Designing a minibinder against an SMI1/KNR4 family protein from Micromonosporaceae

Target sequence: MSYQLSAVVADAALLAEQTGELDHAVLGELRQDFALLPVTPQLVAELTGALPDFSVADRDAEHPFHLVLSPALSEVLARWSRQGPVAYLEAEFFGGVGYQSAAVWLGGTLSWGPRLDTAFDGPRTEWPLNAALVRLGAEPGAWIDPFAELGLHVERSTEGWLAHGRRRLSADYWDELAEEWEDRQSSG

Starting binder: DDDDEERRRRRYIAVVIVVIAKRLIYSIVYKNGLDEDVLNFLLDILQVIMPELYGDDEEDDYFDYQ

In silico complex, binder last:
Amino acid sequence: MSYQLSAVVADAALLAEQTGELDHAVLGELRQDFALLPVTPQLVAELTGALPDFSVADRDAEHPFHLVLSPALSEVLARWSRQGPVAYLEAEFFGGVGYQSAAVWLGGTLSWGPRLDTAFDGPRTEWPLNAALVRLGAEPGAWIDPFAELGLHVERSTEGWLAHGRRRLSADYWDELAEEWEDRQSSG
Amino acid sequence: DDDDEERRRRRYIAVVIVVIAKRLIYSIVYKNGLDEDVLNFLLDILQVIMPELYGDDEEDDYFDYQ
């Protein structure tokens, strides 16, 4: 019913190297060797030296709906992107209303986006989260879009991904998840 | 097509309100040193009231892969 996420997605080895010493960094496992880094205000403070300024009403005109993304955090992500593409993803969904926002850095600079969608009138391939995942190198599979293919649907909140990343996953986790979804599709 | 433009405008406004509300929640929690349980409680309340105020009865859930 609801979905709310602020996260970085990139190659798992990239994120592990960049975040290995951070107290507020927790990595959630995704398929295809990607990882998800939930972005909390505490992680922003650890990476940039300050909490996000939540009192600022104005938005950067280029990033009008980025809840926790700041110029300082963007510079951190740009630096990480020298090792490979890095995406920032933000999504909100409440009862048929919501948005997606995404941007991708590569080689130390913003390479795609920012992109915002609040209407979802276009095809799923143009939705910001999916477009960003494709630019990270996500490959198609049996699921209907890259979001599902990498497993971003497994948890429905930033806090859910924190709890998920603290858990130890079994070697057959993804196979079991796919079976559960197939079983649910066979019931009405 | 004026109905589609009105729907998009109403959805945009609802998104703006959600973002402002979450920023206020984060500001209250983190500037006052409140714990994650308070944060999660306030975010859960927001998840209950926003669909009631701005949701429609469509049950499409982009993130529900059934």
């Amino acid at each position: 019913m609801s979905y709310q996420l602020s996260a970085v997605v990139a190659d798992a080895a990239l994120l592990a190297e960049q975040t290995g010493e951070l107290d507020h960094a927790v990595l959630g496992e995704l398929r295809q060797d990607f990882a998800l880094l939930p972005v909390t205000p505490q992680l922003v403070a650890e990476l940039t030296g300050a909490l996000p300024d939540f009192s600022v009403a104005d938005r950067d005109a280029e990033h009008p709906f980025h809840l926790v993304l700041s110029p300082a955090l963007s510079e951190v992500l740009a630096r990480w992107s020298r090792q490979g593409p890095v995406a920032y993803l933000e999504a909100e969904f409440f009862g048929g209303v919501g948005y997606q926002s995404a941007a991708v850095w590569l080689g130390g600079t913003l390479s795609w986006g920012p992109r915002l969608d609040t209407a979802f009138d276009g095809p799923r391939t143009e939705w910001p989260l999916n477009a960003a995942l494709v630019r990270l190198g996500a490959e198609p599979g049996a699921w209907i879009d890259p979001f599902a293919e990498l497993g971003l649907h497994v948890e429905r909140s930033t806090e859910g991904w924190l709890a998920h990343g603290r858990r130890r996953l079994s070697a057959d986790y993804w196979d079991e998840l796919a079976e559960e979804w197939e079983d649910r599709q066979s019931s009405g | 097509d004026d109905d589609d433009e009105e729907r998009r405008r109403r959805r945009y406004i609802a998104v703006v309100i959600v973002v402002i509300a979450k920023r206020l929640i984060y500001s209250i929690v983190y500037k006052n040193g409140l714990d994650e349980d308070v944060l999660n409680f306030l975010l859960d309340i927001l998840q209950v009231i926003m669909p009631e105020l701005y949701g429609d009865d469509e049950e499409d859930d982009y993130f529900d892969y059934q």

Every structure and binding outcome here is a computational prediction, not a measurement.

1. Q: In the binder's first helix, Arg11 grazes target Gly96 and Thr118, while Tyr26 rests on target Pro41, Phe54 and Leu67. What does Arg11→Val/Tyr26→Ile do? A: It is predicted to impair binding severely. No reliable pose emerges, perhaps because isoleucine cannot cover that hydrophobic patch as a ring does. The starting binder remains the parent sequence.

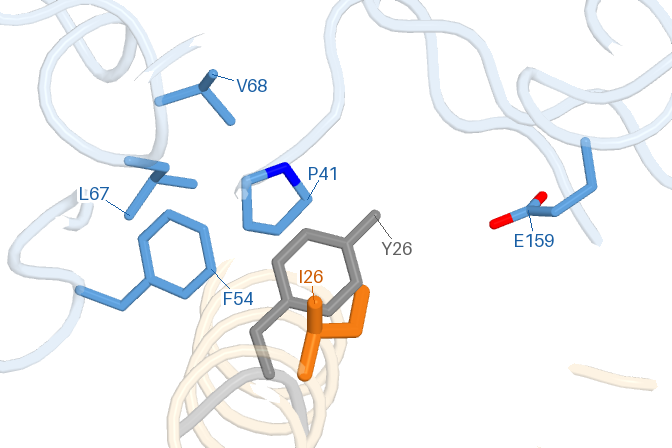
Tyr26→Ile near target Pro41, Phe54 and Leu67, with the old side chain gray, the new one orange and target residues blue. Only one of the repeated predictions is pictured each time, with dashes for its possible hydrogen bonds; the text goes by what most predictions agree on, which may be fewer bonds.

2. Q: Binder Val18 touches target Phe94, Arg23 lies on target Phe54 near the like-charged Arg59, and loop residue Asp60 skims target Phe93. How does Val18→Leu/Arg23→Lys/Asp60→Pro fare? A: This design is a better predicted binder and becomes the parent sequence. Leu18 also reaches target Glu92, while Lys23 adds target Val56, Leu67 and a hydrogen bond to the Ser55 backbone. Closer packing and less repulsion may both contribute.

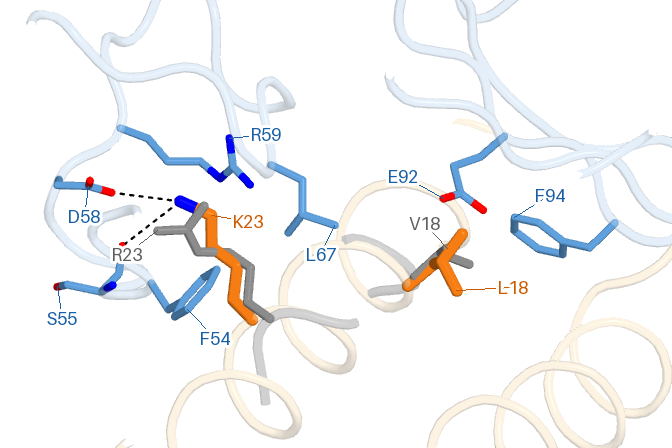
Arg23→Lys and Val18→Leu with target Phe54, Ser55, Arg59, Glu92 and Phe94.

3. Q: Binder Arg8 forms a salt bridge with target Asp121, Ala14 meets target Phe94, and Tyr26 covers target Phe54 and Leu67. What follows from Arg8→Val/Ala14→Glu/Tyr26→Arg? A: Affinity is expected to fall sharply, and no dependable complex is modelled. Removing a charge pair and placing charges against hydrophobic surfaces are both plausible causes.

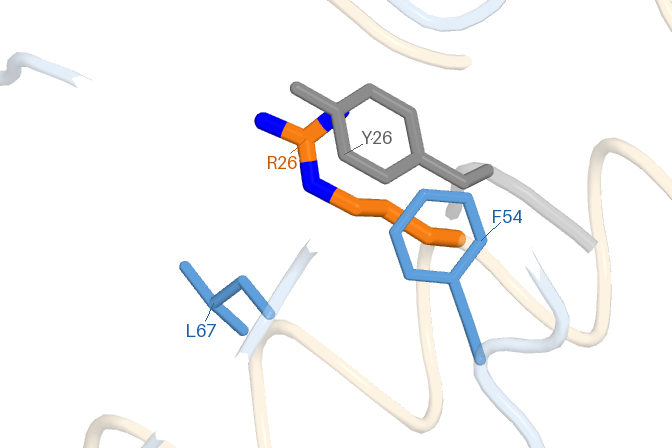
Tyr26→Arg beside target Phe54 and Leu67.

4. Q: Binder Tyr12 lies against target Phe65 and Thr118, Lys23 bonds to the target's Ser55 backbone, and Asp64 brushes target Arg156. What is the effect of Tyr12→His/Lys23→Arg/Asp64→Thr? A: The design is predicted to bind more weakly. His12 loses target Phe65, and Arg23, though bonded to the target's Phe54 backbone, again approaches Arg59. Lost packing and renewed repulsion could each matter.

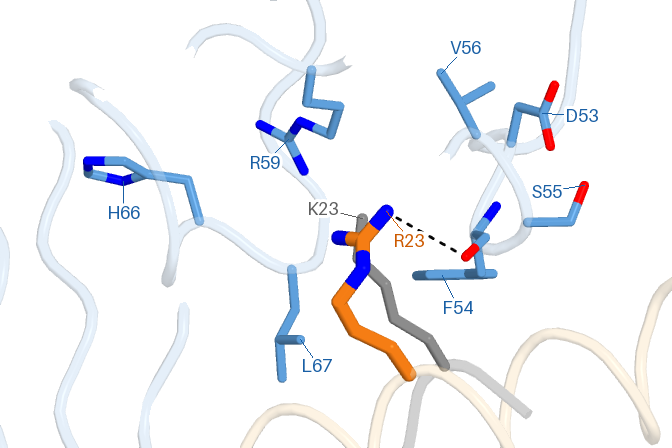
Lys23→Arg with target Phe54, Ser55, Val56 and Arg59.

5. Q: Binder Arg8 pairs with target Asp121, Tyr12 contacts target Phe65, and loop residue Asp61 pairs with target Arg156. What happens with Arg8→Lys/Tyr12→Ile/Asp61→Pro? A: The result is a much poorer predicted binder. All these interactions disappear, as does binder Asp56's backbone bond to target Gly95. Loosening the helix and loop together probably explains the size of the loss.

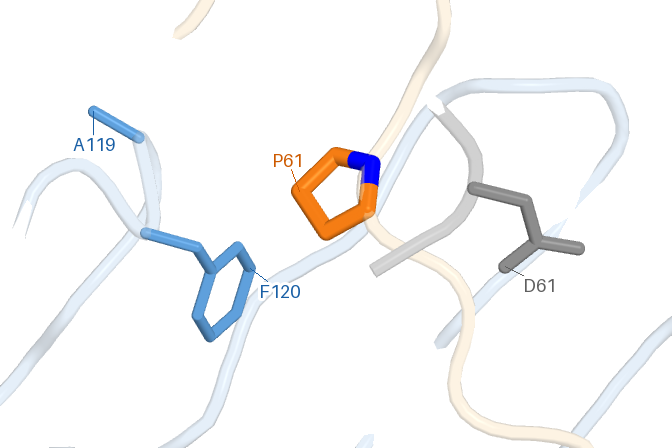
Asp61→Pro near target Ala119 and Phe120, with the old binder laid onto the new pose.

6. Q: Binder Val19 nestles against target Phe65 and Tyr99, and Lys23 runs along target Phe54, Val56 and Leu67. How does Val19→Asp/Lys23→Phe compare? A: Binding is predicted to be greatly impaired, with no trustworthy pose. Burying a carboxylate between aromatic rings is a likely cost, though the bulk of Phe23 may also interfere.

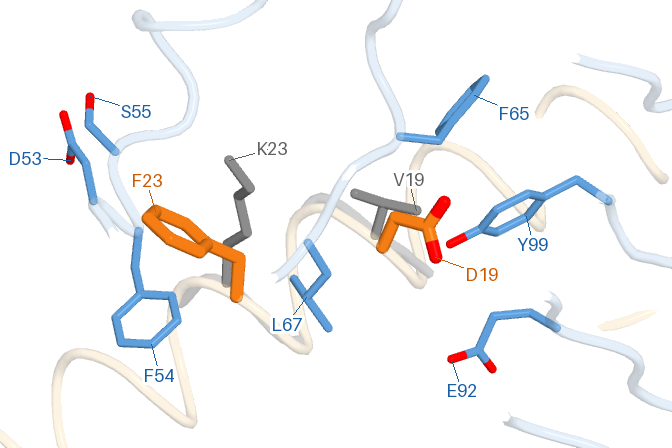
Lys23→Phe and Val19→Asp near target Phe54, Phe65 and Tyr99, with the variant laid onto the earlier design's pose.

7. Q: Binder Tyr30 contacts target Pro41, Leu51 and Phe54 and hydrogen-bonds to Gln42. Loop residue Phe63 sits among target Tyr3, Ala91, Phe93, Gln100 and Phe147. What does Tyr30→Met/Phe63→Leu bring? A: It is expected to reduce affinity. Met30 loses target Pro41 and Gln42, and Leu63 loses target Ala91, Phe93 and Gln100, suggesting that both sites suit an aromatic ring.

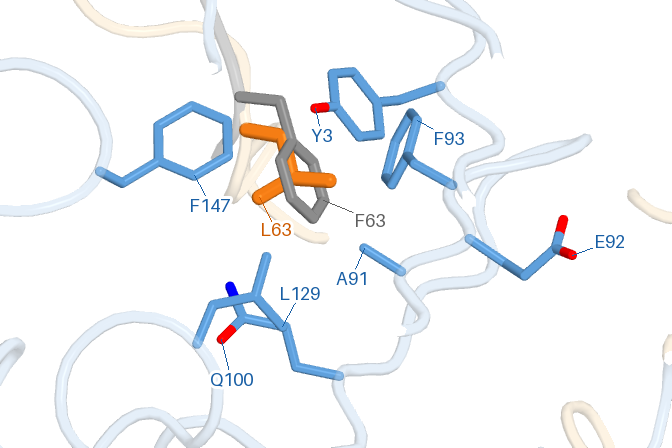
Phe63→Leu amid target Tyr3, Ala91, Phe93 and Phe147.

8. Q: Binder Asn32 has no lasting target contact, while loop residue Tyr62 leans on target Phe93, Phe120 and Trp127. What comes of Asn32→Tyr/Tyr62→Pro? A: The pair is predicted to improve binding and is carried forward. Tyr32 stays off the interface, and Pro62 keeps the same aromatic partners, possibly while stiffening the loop. Binder Arg7 and Arg11 also gain hydrogen bonds to the target backbone.

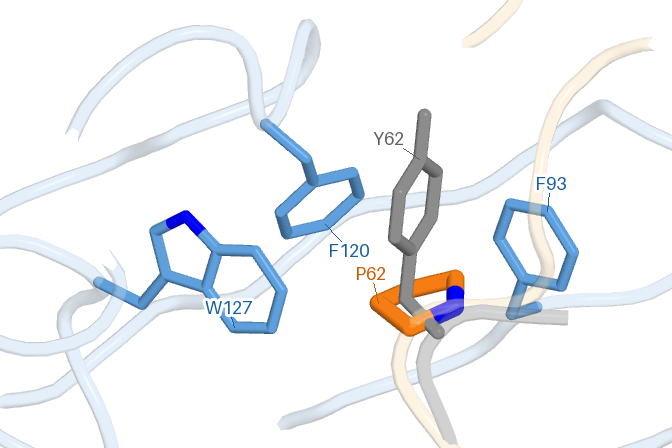
Tyr62→Pro against target Phe93, Phe120 and Trp127.

9. Q: Binder Val16 touches target Phe65, Ser27 only skirts target Phe54, and Tyr54, in the second helix, grazes target Val97. How does Val16→Leu/Ser27→Lys/Tyr54→Phe perform? A: Predicted to bind more tightly, it becomes the parent sequence. Leu16 keeps target Phe65, Lys27 settles onto target Phe54, and the binder's Phe54 remains peripheral. Added packing may help, as may leucine's and lysine's preference for helices.

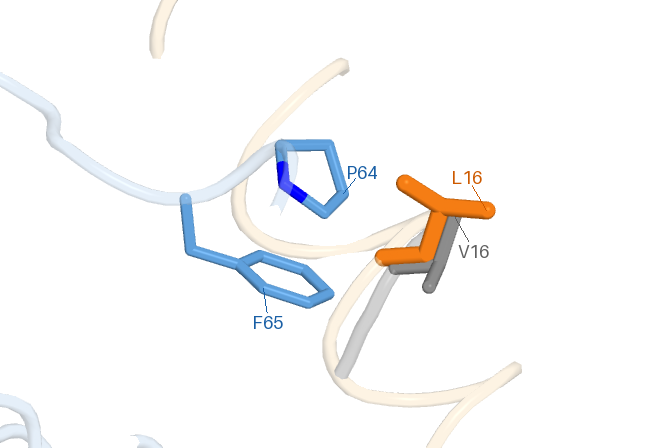
Val16→Leu next to target Pro64 and Phe65.

10. Q: Binder Arg7 pairs with target Asp121, Arg11 bonds to the backbone of target Gly96 and Thr118, and Tyr12 contacts target Phe65 and Leu116. What does Arg7→Glu/Arg11→Lys/Tyr12→Leu change? A: This is a poorer predicted binder. Glu7 disengages, plausibly repelled by target Asp121. Lys11 packs without the hydrogen bonds, and Leu12 loses target Phe65.

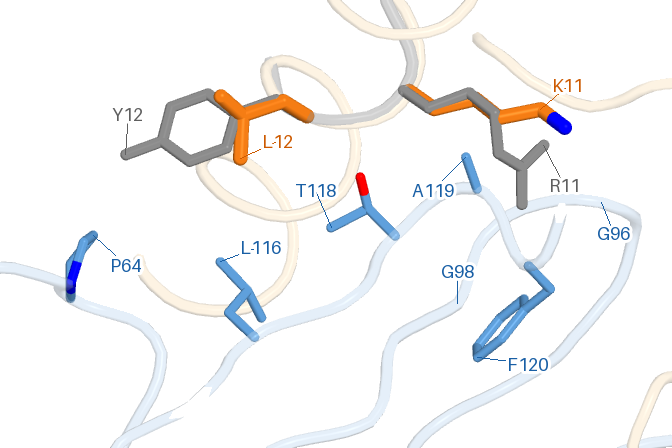
Arg11→Lys and Tyr12→Leu near target Gly96, Leu116, Thr118 and Ala119.

11. Q: Binder Leu18 rests on target Phe94, Lys27 lies on target Phe54, and the binder's own Phe54 skims target Val97. What results from Leu18→Met/Lys27→Glu/Phe54→Leu? A: Weaker binding is predicted. Met18 adds target Glu92 and Tyr99, but Glu27 largely leaves target Phe54, and binder Tyr12 loses target Leu116. These losses may outweigh methionine's reach.

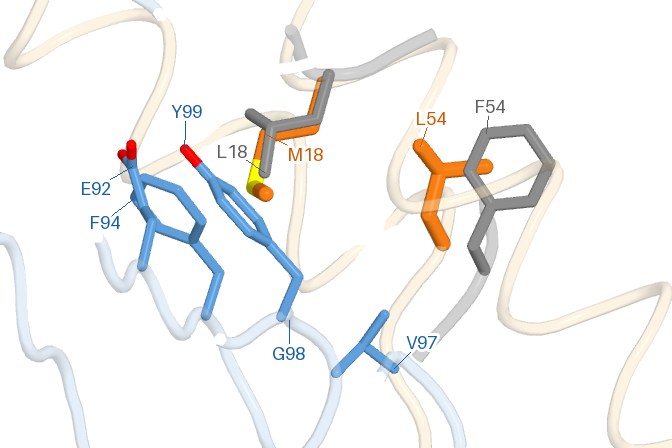
Leu18→Met and Phe54→Leu with target Glu92, Phe94, Val97 and Tyr99.

12. Q: Binder Leu16 meets target Phe65, and Leu18 meets target Phe94. Where does Leu16→Val/Leu18→Phe lead? A: It is predicted to impair binding. Both contacts survive and Phe18 adds target Glu92, yet binder Arg11 and Tyr12 lose packing. The substitutions may shift the helix, though the contacts leave the cause unclear.

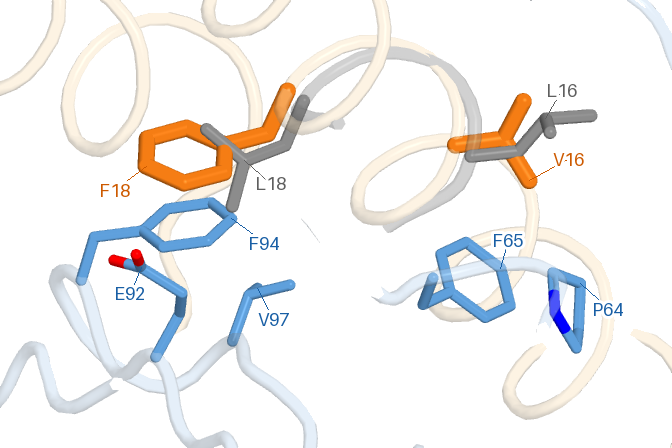
Leu18→Phe and Leu16→Val with target Phe65, Glu92 and Phe94.

13. Q: Binder Arg11 bonds to target Gly96 and Thr118, Pro51 in the second helix touches target Phe94 and Gly95, and terminal Gln66 brushes target Met1 and Trp181. What does Arg11→Lys/Pro51→Ile/Gln66→Asn do? A: The design is expected to enhance affinity and becomes the parent sequence. Lys11 keeps the bond to target Gly96, Ile51 stays on target Phe94, and Asn66 comes free. Binder Asp56 and Asp61 regain target Gly95 and Arg156, so replacing proline may let the following loop settle. Lys11 also appears in design 10, which suggests its companions there were responsible for that loss.

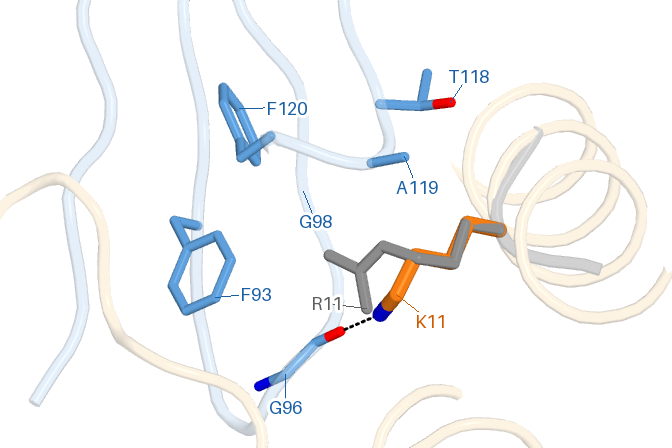
Arg11→Lys beside target Gly96, Thr118 and Ala119.

14. Q: Binder Val19 contacts target Phe65 and Tyr99, and Phe63 fills the pocket lined by target Tyr3, Ala91, Phe93, Leu129 and Phe147. How does Val19→Ser/Phe63→Ala fare? A: It is predicted to bind more weakly. Ser19 loses target Tyr99. Ala63 keeps a backbone bond to target Arg156 but packs only against Tyr3 and Phe147, so both sites are probably underfilled.

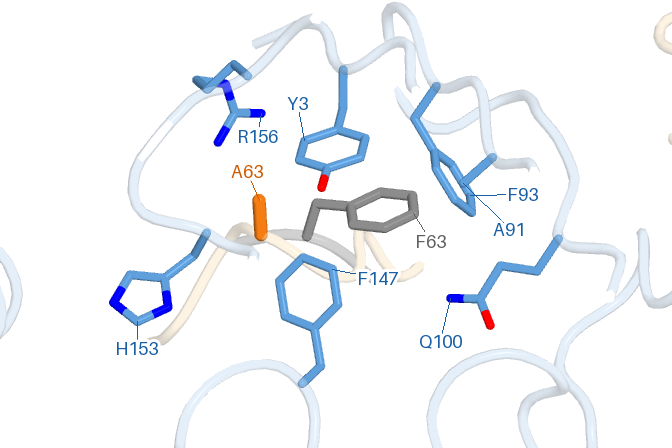
Phe63→Ala among target Tyr3, Ala91, Phe93 and Phe147.

15. Q: Binder Lys11 bonds to target Gly96, Tyr26 covers target Phe54 and Leu67, and Tyr30 touches target Phe54 and bonds to Gln42. What is the outcome of Lys11→Asn/Tyr26→Trp/Tyr30→Leu? A: Affinity is expected to drop. Asn11 bonds to target Thr118 instead, Trp26 moves toward target Thr40, Pro41, Pro52 and Val68, and Leu30 cannot bond to Gln42. Both residues 26 and 30 leave target Phe54, which may be the main cost.

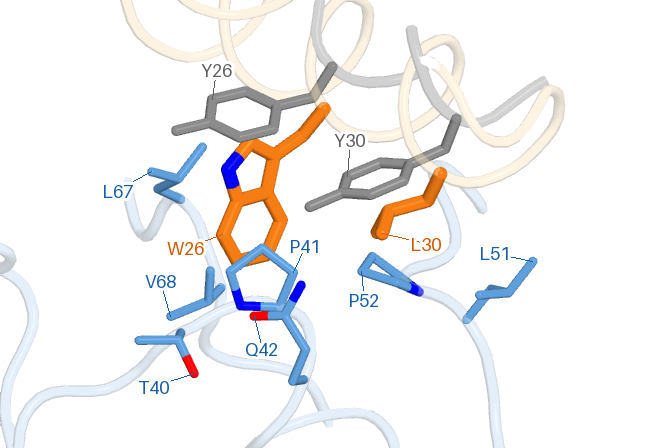
Tyr26→Trp and Tyr30→Leu near target Pro41, Gln42, Pro52 and Leu67.

Design 13, which includes the substitutions from designs 2, 8 and 9, is the best overall. It has a confidently modelled interface and is a far better predicted binder than the start.

Final binder: DDDDEERRRRKYIAVLILVIAKKLIYKIVYKYGLDEDVLNFLLDILQVIMIELFGDDEEPDPFDYN

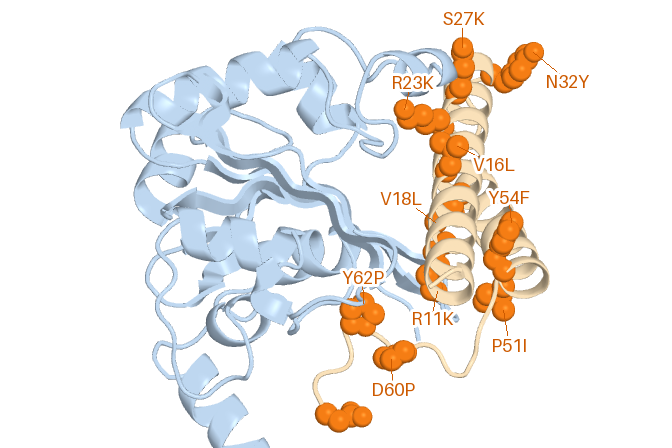
The final complex, with the target pale blue, the binder pale orange and side chains that differ from the start as orange spheres.

Because substitutions come in groups, preferences at single positions are inferences. Along the first helix, the predictions favor arginines at 7 and 8 facing target Asp121, a long basic residue at 11, and lysine at 22 for target Glu92. They favor Tyr12, Val15, Leu16 and Val19 around target Phe65, and Lys23, Tyr26 and Tyr30 around target Phe54. Binder Leu18, Met50 and Ile51 supply nonpolar cover for target Phe94.

In the loop, the predictions favor Asp61 for target Arg156, Pro62 against target Phe120 and Trp127, and a full phenylalanine ring in the pocket at 63, with Tyr65 bonded to target Arg124 and Asp145. They disfavor polar residues at 19, an acid at 7, arginine at 23, larger residues at 18, proline at 61, and replacing the rings at 12, 26, 30 or 63.